Side chains at the interface of a minibinder and dihydrofolate reductase

The starting design was a helical minibinder of 76 residues that had no well-defined position on its target, dihydrofolate reductase from Bacillus subtilis. All structures and binding outcomes described here were predicted by computer, not measured.

Target sequence: MISFIFAMDANRLIGKDNDLPWHLPNDLAYFKKITSGHSIIMGRKTFESIGRPLPNRKNIVVTSAPDSEFQGCTVVSSLKDVLDICSGPEECFVIGGAQLYTDLFPYADRLYMTKIHHEFEGDRHFPEFDESNWKLVSSEQGTKDEKNPYDYEFLMYEKKNSSKAGGF

Starting binder sequence: HPLTVDEVRRRAFRAARPMQLLSEPNAESIREARRTLRFLRRLKRRVEAEGGDPEKLRIVDIAIDFVEAILAELLQ

Each variant was made from the baseline, the best design up to that point, and compared with it.

The first variant carried Gln20→Phe in the binder's first helix, and it ranked far higher than the start. The binder now had a definite placement, with Phe20 against Leu28, Ala29 and Lys32 on a target helix. An aromatic ring probably covered these hydrocarbon surfaces better than a polar amide could. This variant became the baseline.

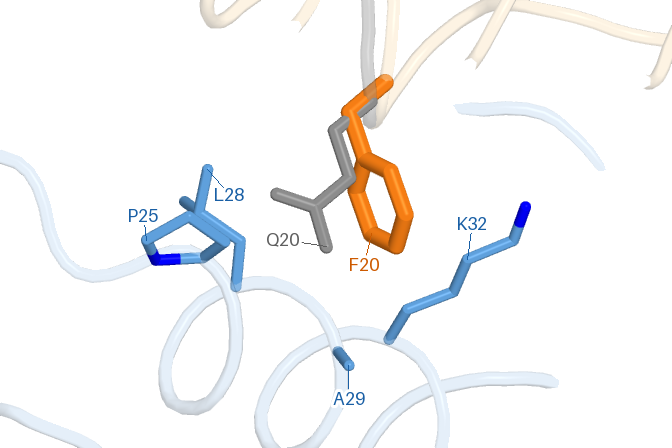
Gln20→Phe beside target Pro25, Leu28, Ala29 and Lys32, with the old side chain in gray, the new one in orange and target residues in blue. Dashes in these pictures mark polar contacts in a single prediction; the text goes by what most predictions agree on, which may be fewer bonds.

Arg14→Asn, also in the first helix, left computed binding about the same. Arginine had made a salt bridge with target Asp19 and a hydrogen bond to the backbone of target Asp17. Asparagine hydrogen-bonded to Asp19 instead, while binder Glu28 gained a salt bridge with target Arg52. Gains and losses may have balanced, and the baseline kept Arg14.

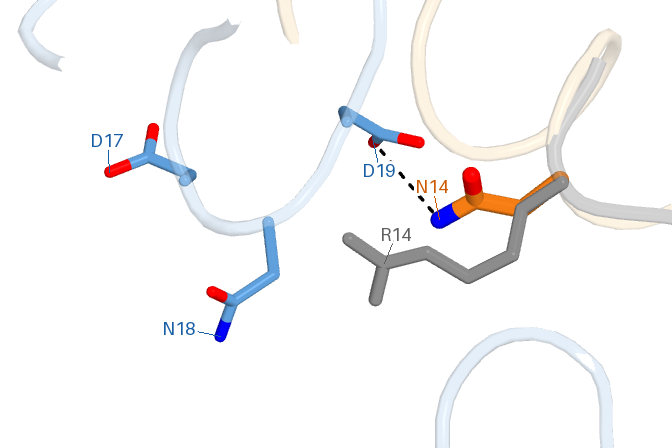
Arg14→Asn with target Asp17, Asn18 and Asp19.

With Glu24→Gln in the loop after the first helix and Phe66→His in the third helix, the design scored far below the baseline. Glu24 had rested against target Pro55, and Phe66 against target His23, Pro25 and Leu28. The variant could not be placed reliably, so there were no new contacts to compare. Neither change could be blamed alone, and the pair was dropped.

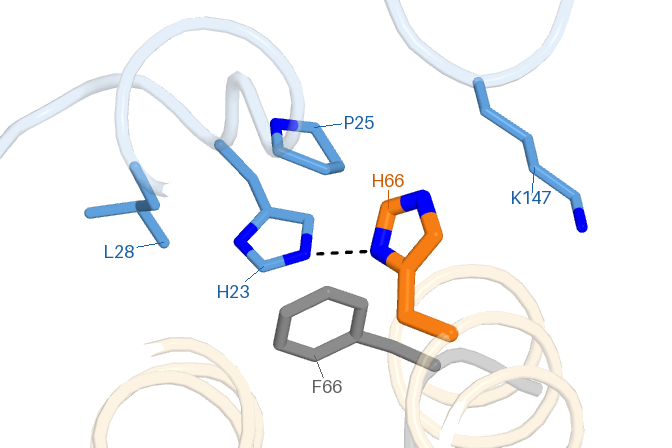
Phe66→His among target His23, Pro25, Leu28 and Lys147.

Phe66→Met by itself gave a far poorer predicted binder. Again the complex lost its defined arrangement. Methionine is nonpolar like phenylalanine but flexible, which suggests that the target surface around His23 and Pro25 called for more than hydrophobicity, perhaps a flat, rigid ring. The baseline stood.

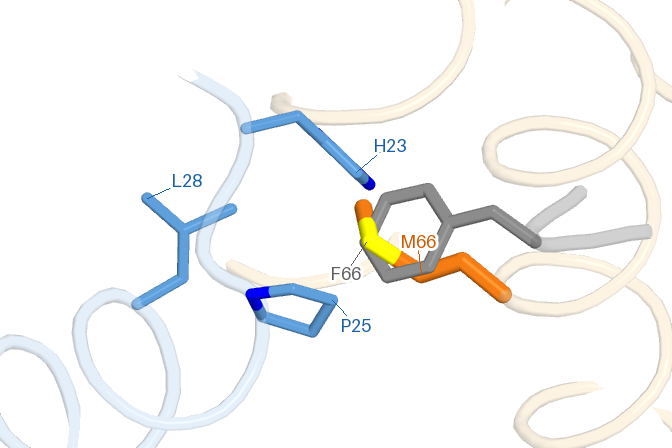
Phe66→Met next to target His23, Pro25 and Leu28.

The loop change Glu24→Met ranked about level with the baseline. Methionine lay against target Pro55 as glutamate had, so this contact apparently did not depend on charge. Binder Arg9 also reached target Pro21 and hydrogen-bonded to the backbone of target Leu20, without evident benefit. The change was not kept.

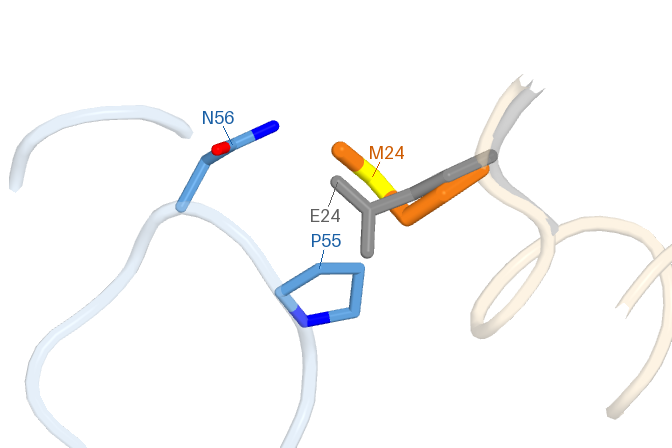
Glu24→Met near target Pro55 and Asn56.

After Asp6→Glu, early in the first helix, computed binding hardly moved. Both acids formed a salt bridge with target Lys16; the longer glutamate also leaned on that lysine but approached the negative charge of target Asp17. Elsewhere, binder Arg9 gained contacts with target Leu20 and Pro21, binder Glu28 paired with target Arg52, and binder Phe66 lost touch with target Leu28. The baseline was unchanged.

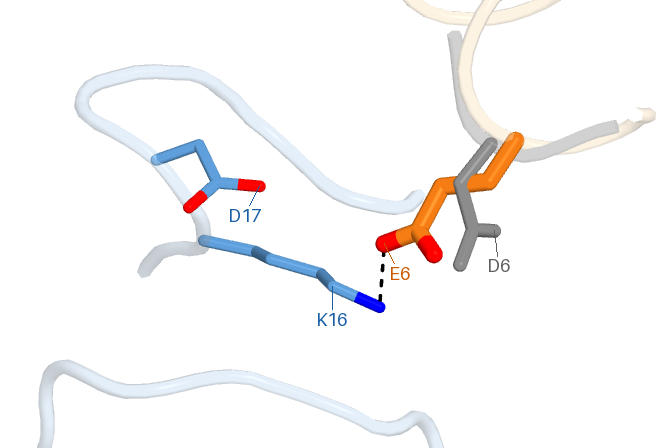
Asp6→Glu with target Lys16 and Asp17.

A variant combining Asp6→Glu, Pro18→Gln and Phe66→His scored far above the baseline. Glu6 preserved the salt bridge with target Lys16. In the first helix, Pro18 had only grazed target Ser49 and Ile50, whereas Gln18 hydrogen-bonded to the backbone of both and sat against Ile50. His66 stayed against target His23 and Pro25, giving up Leu28 but adding a hydrogen bond to His23. The backbone of binder Ser23 gained a hydrogen bond to target Lys32, while binder Arg14 and Arg17 lost theirs to the target backbone at Asp17 and Trp22, respectively.

Replacing a proline, which disrupts helical hydrogen bonding, with a side chain able to bond to the target is a plausible explanation, though position 18 was not isolated here. His66 had earlier appeared in a much poorer variant, so the accompanying changes mattered. All three changes were carried forward.

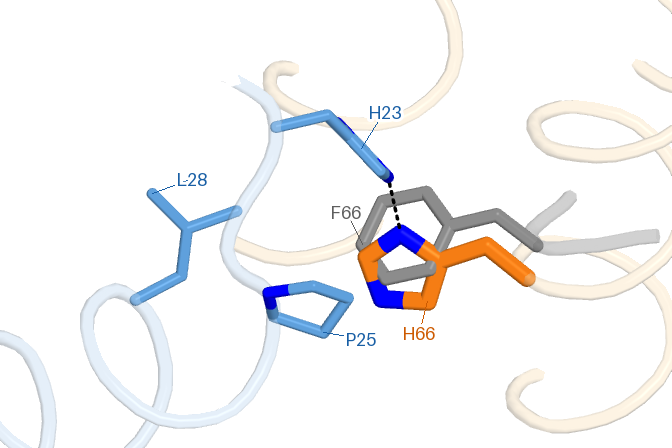
Phe66→His facing target His23, Pro25 and Leu28.

Met19→His, Glu24→Pro and Glu32→Asn together sent computed binding sharply down. Met19 in the first helix had made no lasting target contact, Glu24 had lain against target Pro55, and Glu32 in the second helix had just brushed target Arg52. The variant had no dependable placement and was set aside. Proline may have distorted the loop, but the three effects could not be separated.

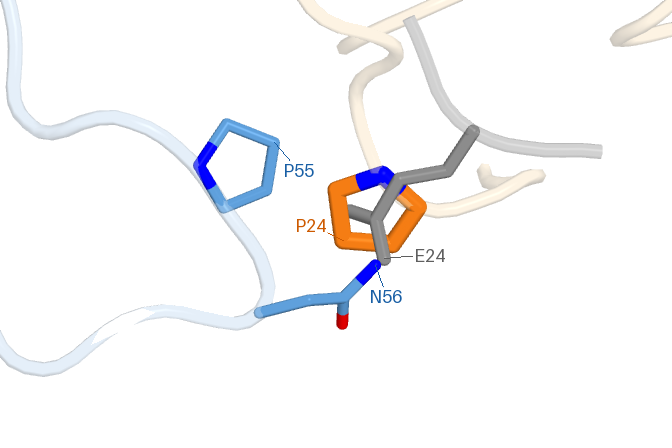
Glu24→Pro alongside target Pro55 and Asn56.

Glu6→Asp with Glu32→Asp ranked slightly higher. Position 6, restored to its starting residue, still paired with target Lys16. Asp32 formed a salt bridge with target Arg52, which glutamate had scarcely reached. The shorter acid may have held its charge in a better spot, although the small gain belonged to the pair of changes. Both entered the baseline.

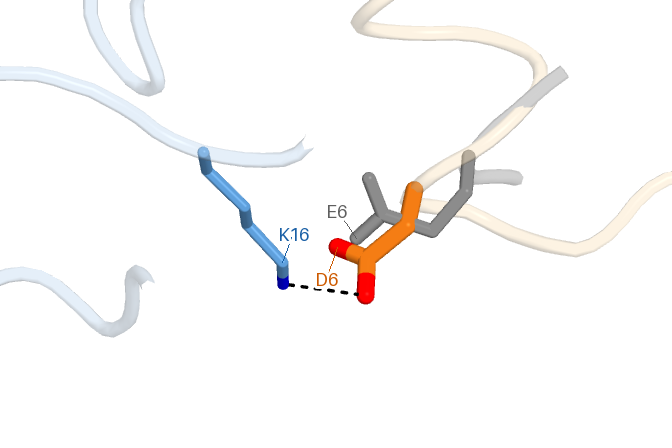
Glu6→Asp beside target Lys16.

Glu24→Leu made neither a better nor a poorer predicted binder. Leucine met target Pro55, just as glutamate and methionine had. Binder Arg10 gained a salt bridge with target Asp17, but binder Phe20 lost its backbone hydrogen bond to target Lys32, and binder Asp6 came near the like charge of target Glu121. Glu24 stayed.

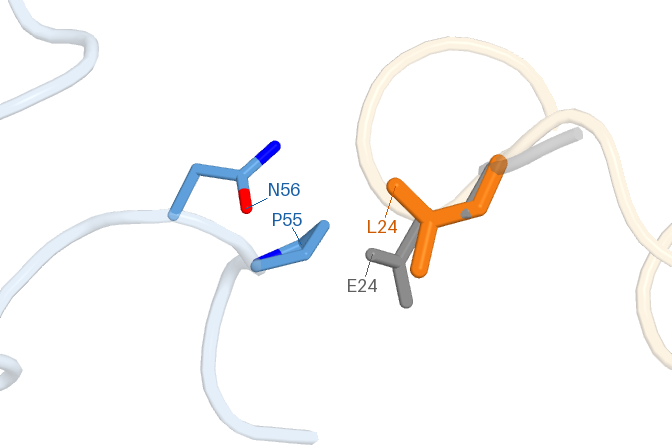
Glu24→Leu with target Pro55 and Asn56.

In the same loop, Ser23→Tyr scored about even with the baseline. The serine's backbone had hydrogen-bonded to target Lys32, while tyrosine made only glancing contact there. New hydrogen bonds from binder Arg14 to the backbone of target Glu48 and Ser49 may have compensated, though binder Asp6 again approached target Glu121. Serine was retained.

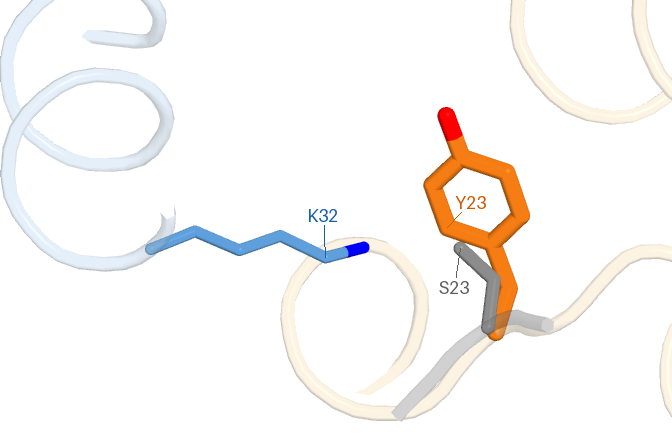
Ser23→Tyr near target Lys32.

Three changes in the first helix, Arg10→Asn, Arg14→Leu and Leu21→Val, produced a variant that ranked far lower. Both arginines had lain against target Asp19, Arg14 with a salt bridge, and Leu21 had touched target Phe31. No clear binding geometry remained. Removing two positive charges near an acidic loop could have contributed, as could shortening a nonpolar side chain. None of the changes was kept.

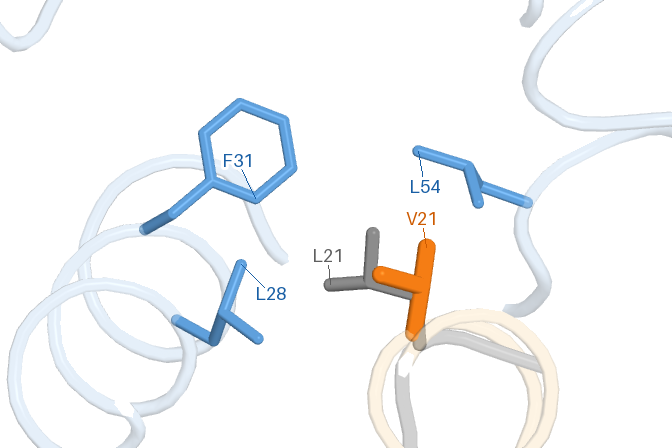
Leu21→Val among target Leu28, Phe31 and Leu54.

Arg9→Phe, Arg10→Tyr and Phe13→Met, on the same helix, left computed binding essentially unchanged. Phe9 covered target Pro21 and Trp22, where arginine had only skimmed Pro21, and Tyr10 maintained contact with target Asp19. Met13 held target His23 but lost Trp22. Binder Ser23 and Glu24 gained hydrogen bonds to target Lys32 and Asn56, while binder Arg14 and Gln18 fitted less closely against target Asp19 and Ile50. The exchanges seem to have cancelled out, and the baseline stood.

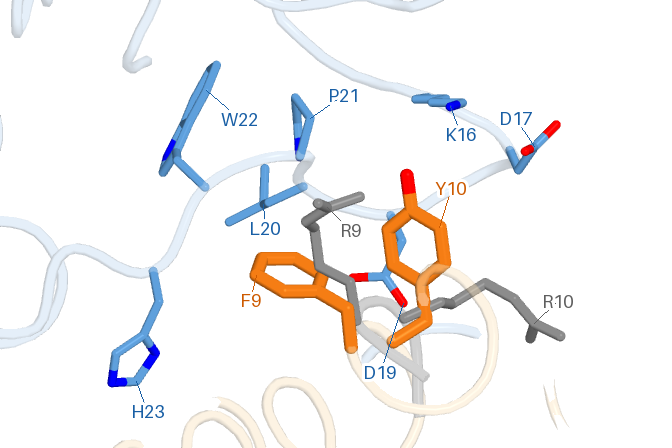
Arg9→Phe and Arg10→Tyr along the target loop that includes Asp19, Pro21 and Trp22.

The Phe20→Tyr variant ranked alongside the baseline. Its ring occupied the same patch of target Leu28, Ala29 and Lys32, although the backbone hydrogen bonds from binder positions 20 and 23 to Lys32 were lost. The ring thus appeared to be the important feature, with no net benefit from a hydroxyl. Phe20 remained.

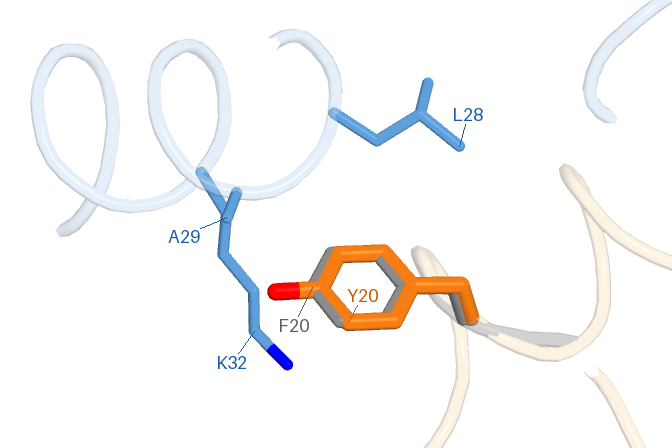
Phe20→Tyr against target Leu28, Ala29 and Lys32.

Phe13→Trp with Glu24→Phe scored slightly below the baseline. The larger side chains found no new partners: position 13 still touched target Trp22 and His23, and position 24 still touched target Pro55. Binder Ser23 gained a hydrogen bond to target Lys32. These contacts did not explain the small decline, and neither change was adopted.

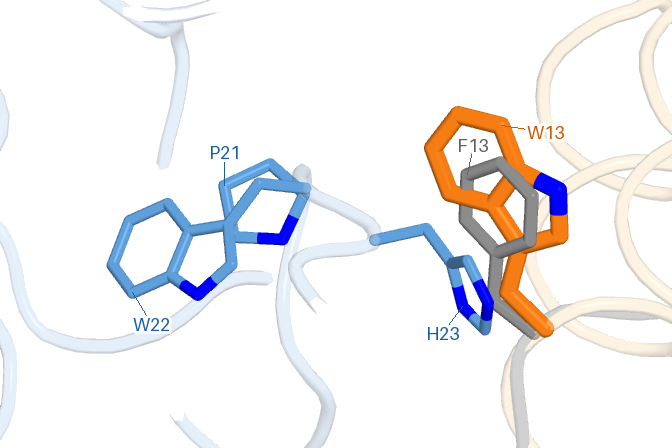
Phe13→Trp with target Pro21, Trp22 and His23.

When Arg14→His, Gln18→Asn and Leu22→Phe were combined in the first helix, computed binding went down. His14 replaced the salt bridge to target Asp19 with a hydrogen bond and also bonded to the backbone of target Ser49. Asn18 kept only the hydrogen bond to the backbone of target Ile50. Phe22 spread beyond leucine's partners, target Arg52 and Leu54, onto Ile50, Pro53 and Pro55. Binder Arg10 shifted from target Asp19 to Asp17, and binder Arg9 and Leu21 added contacts. The lost charge pair at position 14 or the bulk at 22 may have outweighed these additions. The variant was set aside.

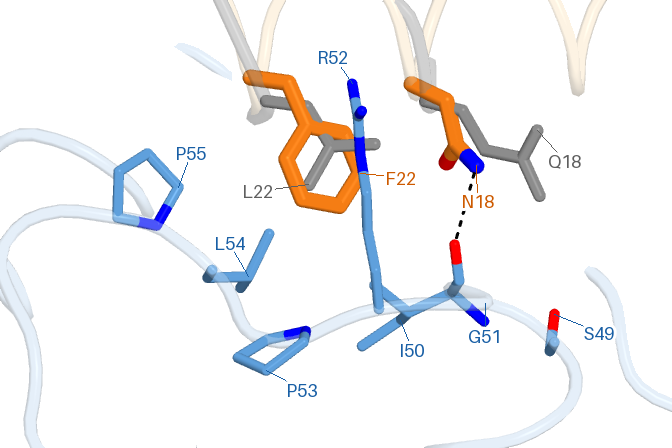
Leu22→Phe and Gln18→Asn beside the target stretch from Ser49 to Pro55.

Gln18→Asn alone gave a better predicted binder and became the baseline. Like glutamine, asparagine hydrogen-bonded to the backbone of target Ser49 and Ile50 and rested against Ile50. Its neighbors gained contacts, binder Arg14 with target Ser49 and binder Leu22 with target Ile50. An amide shorter by one carbon may have let the helix settle closer. The previous decline therefore probably involved His14, Phe22 or their interplay with Asn18.

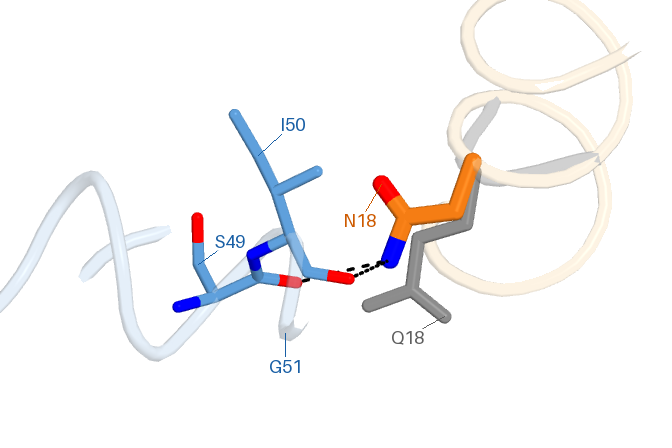
Gln18→Asn with target Ser49, Ile50 and Gly51.

That variant was the best overall, ranking far higher than the start and having a well-defined predicted interface. It differed from the start by Pro18→Asn, Gln20→Phe, Glu32→Asp and Phe66→His.

Final binder sequence: HPLTVDEVRRRAFRAARNMFLLSEPNAESIRDARRTLRFLRRLKRRVEAEGGDPEKLRIVDIAIDHVEAILAELLQ

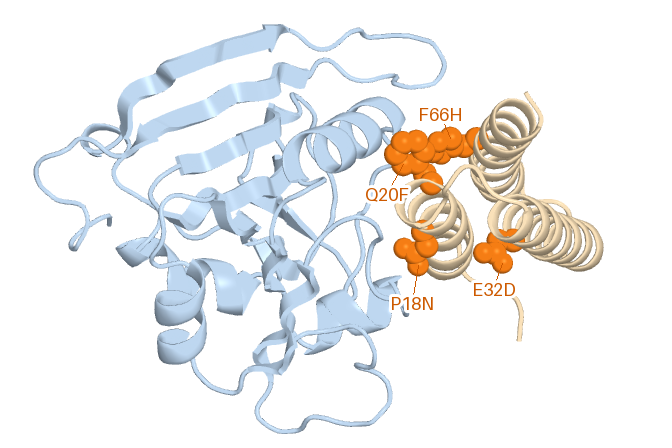
The whole final complex, with the target in pale blue, the binder in pale orange and the side chains that differ from the start as orange spheres.

Against this target, the predictions favored a binder whose first helix carried most of the interface. The clearest preferences were an aromatic ring at position 20, over target Leu28, Ala29 and Lys32, and a short amide at 18, bonded to the backbone of target Ser49 and Ile50. In the best design, Phe13, Leu21 and Leu22 supplied nonpolar contact around target Trp22, Phe31 and Leu54, and arginines at 10, 14 and 17 faced target Asp19. Aspartates at 6 and 32 paired with target Lys16 and Arg52. On the third helix, Ile62 and a ring at 66, here histidine, met target His23.

The predictions argued against glutamine at 20 and methionine at 66. Less certainly, since the changes came in groups, they disfavored proline at 18 or 24, removing Arg10 and Arg14 while shortening Leu21, and combining histidine at 14 with phenylalanine at 22. Larger or more hydrophobic side chains at loop positions 23 and 24 brought no predicted gain.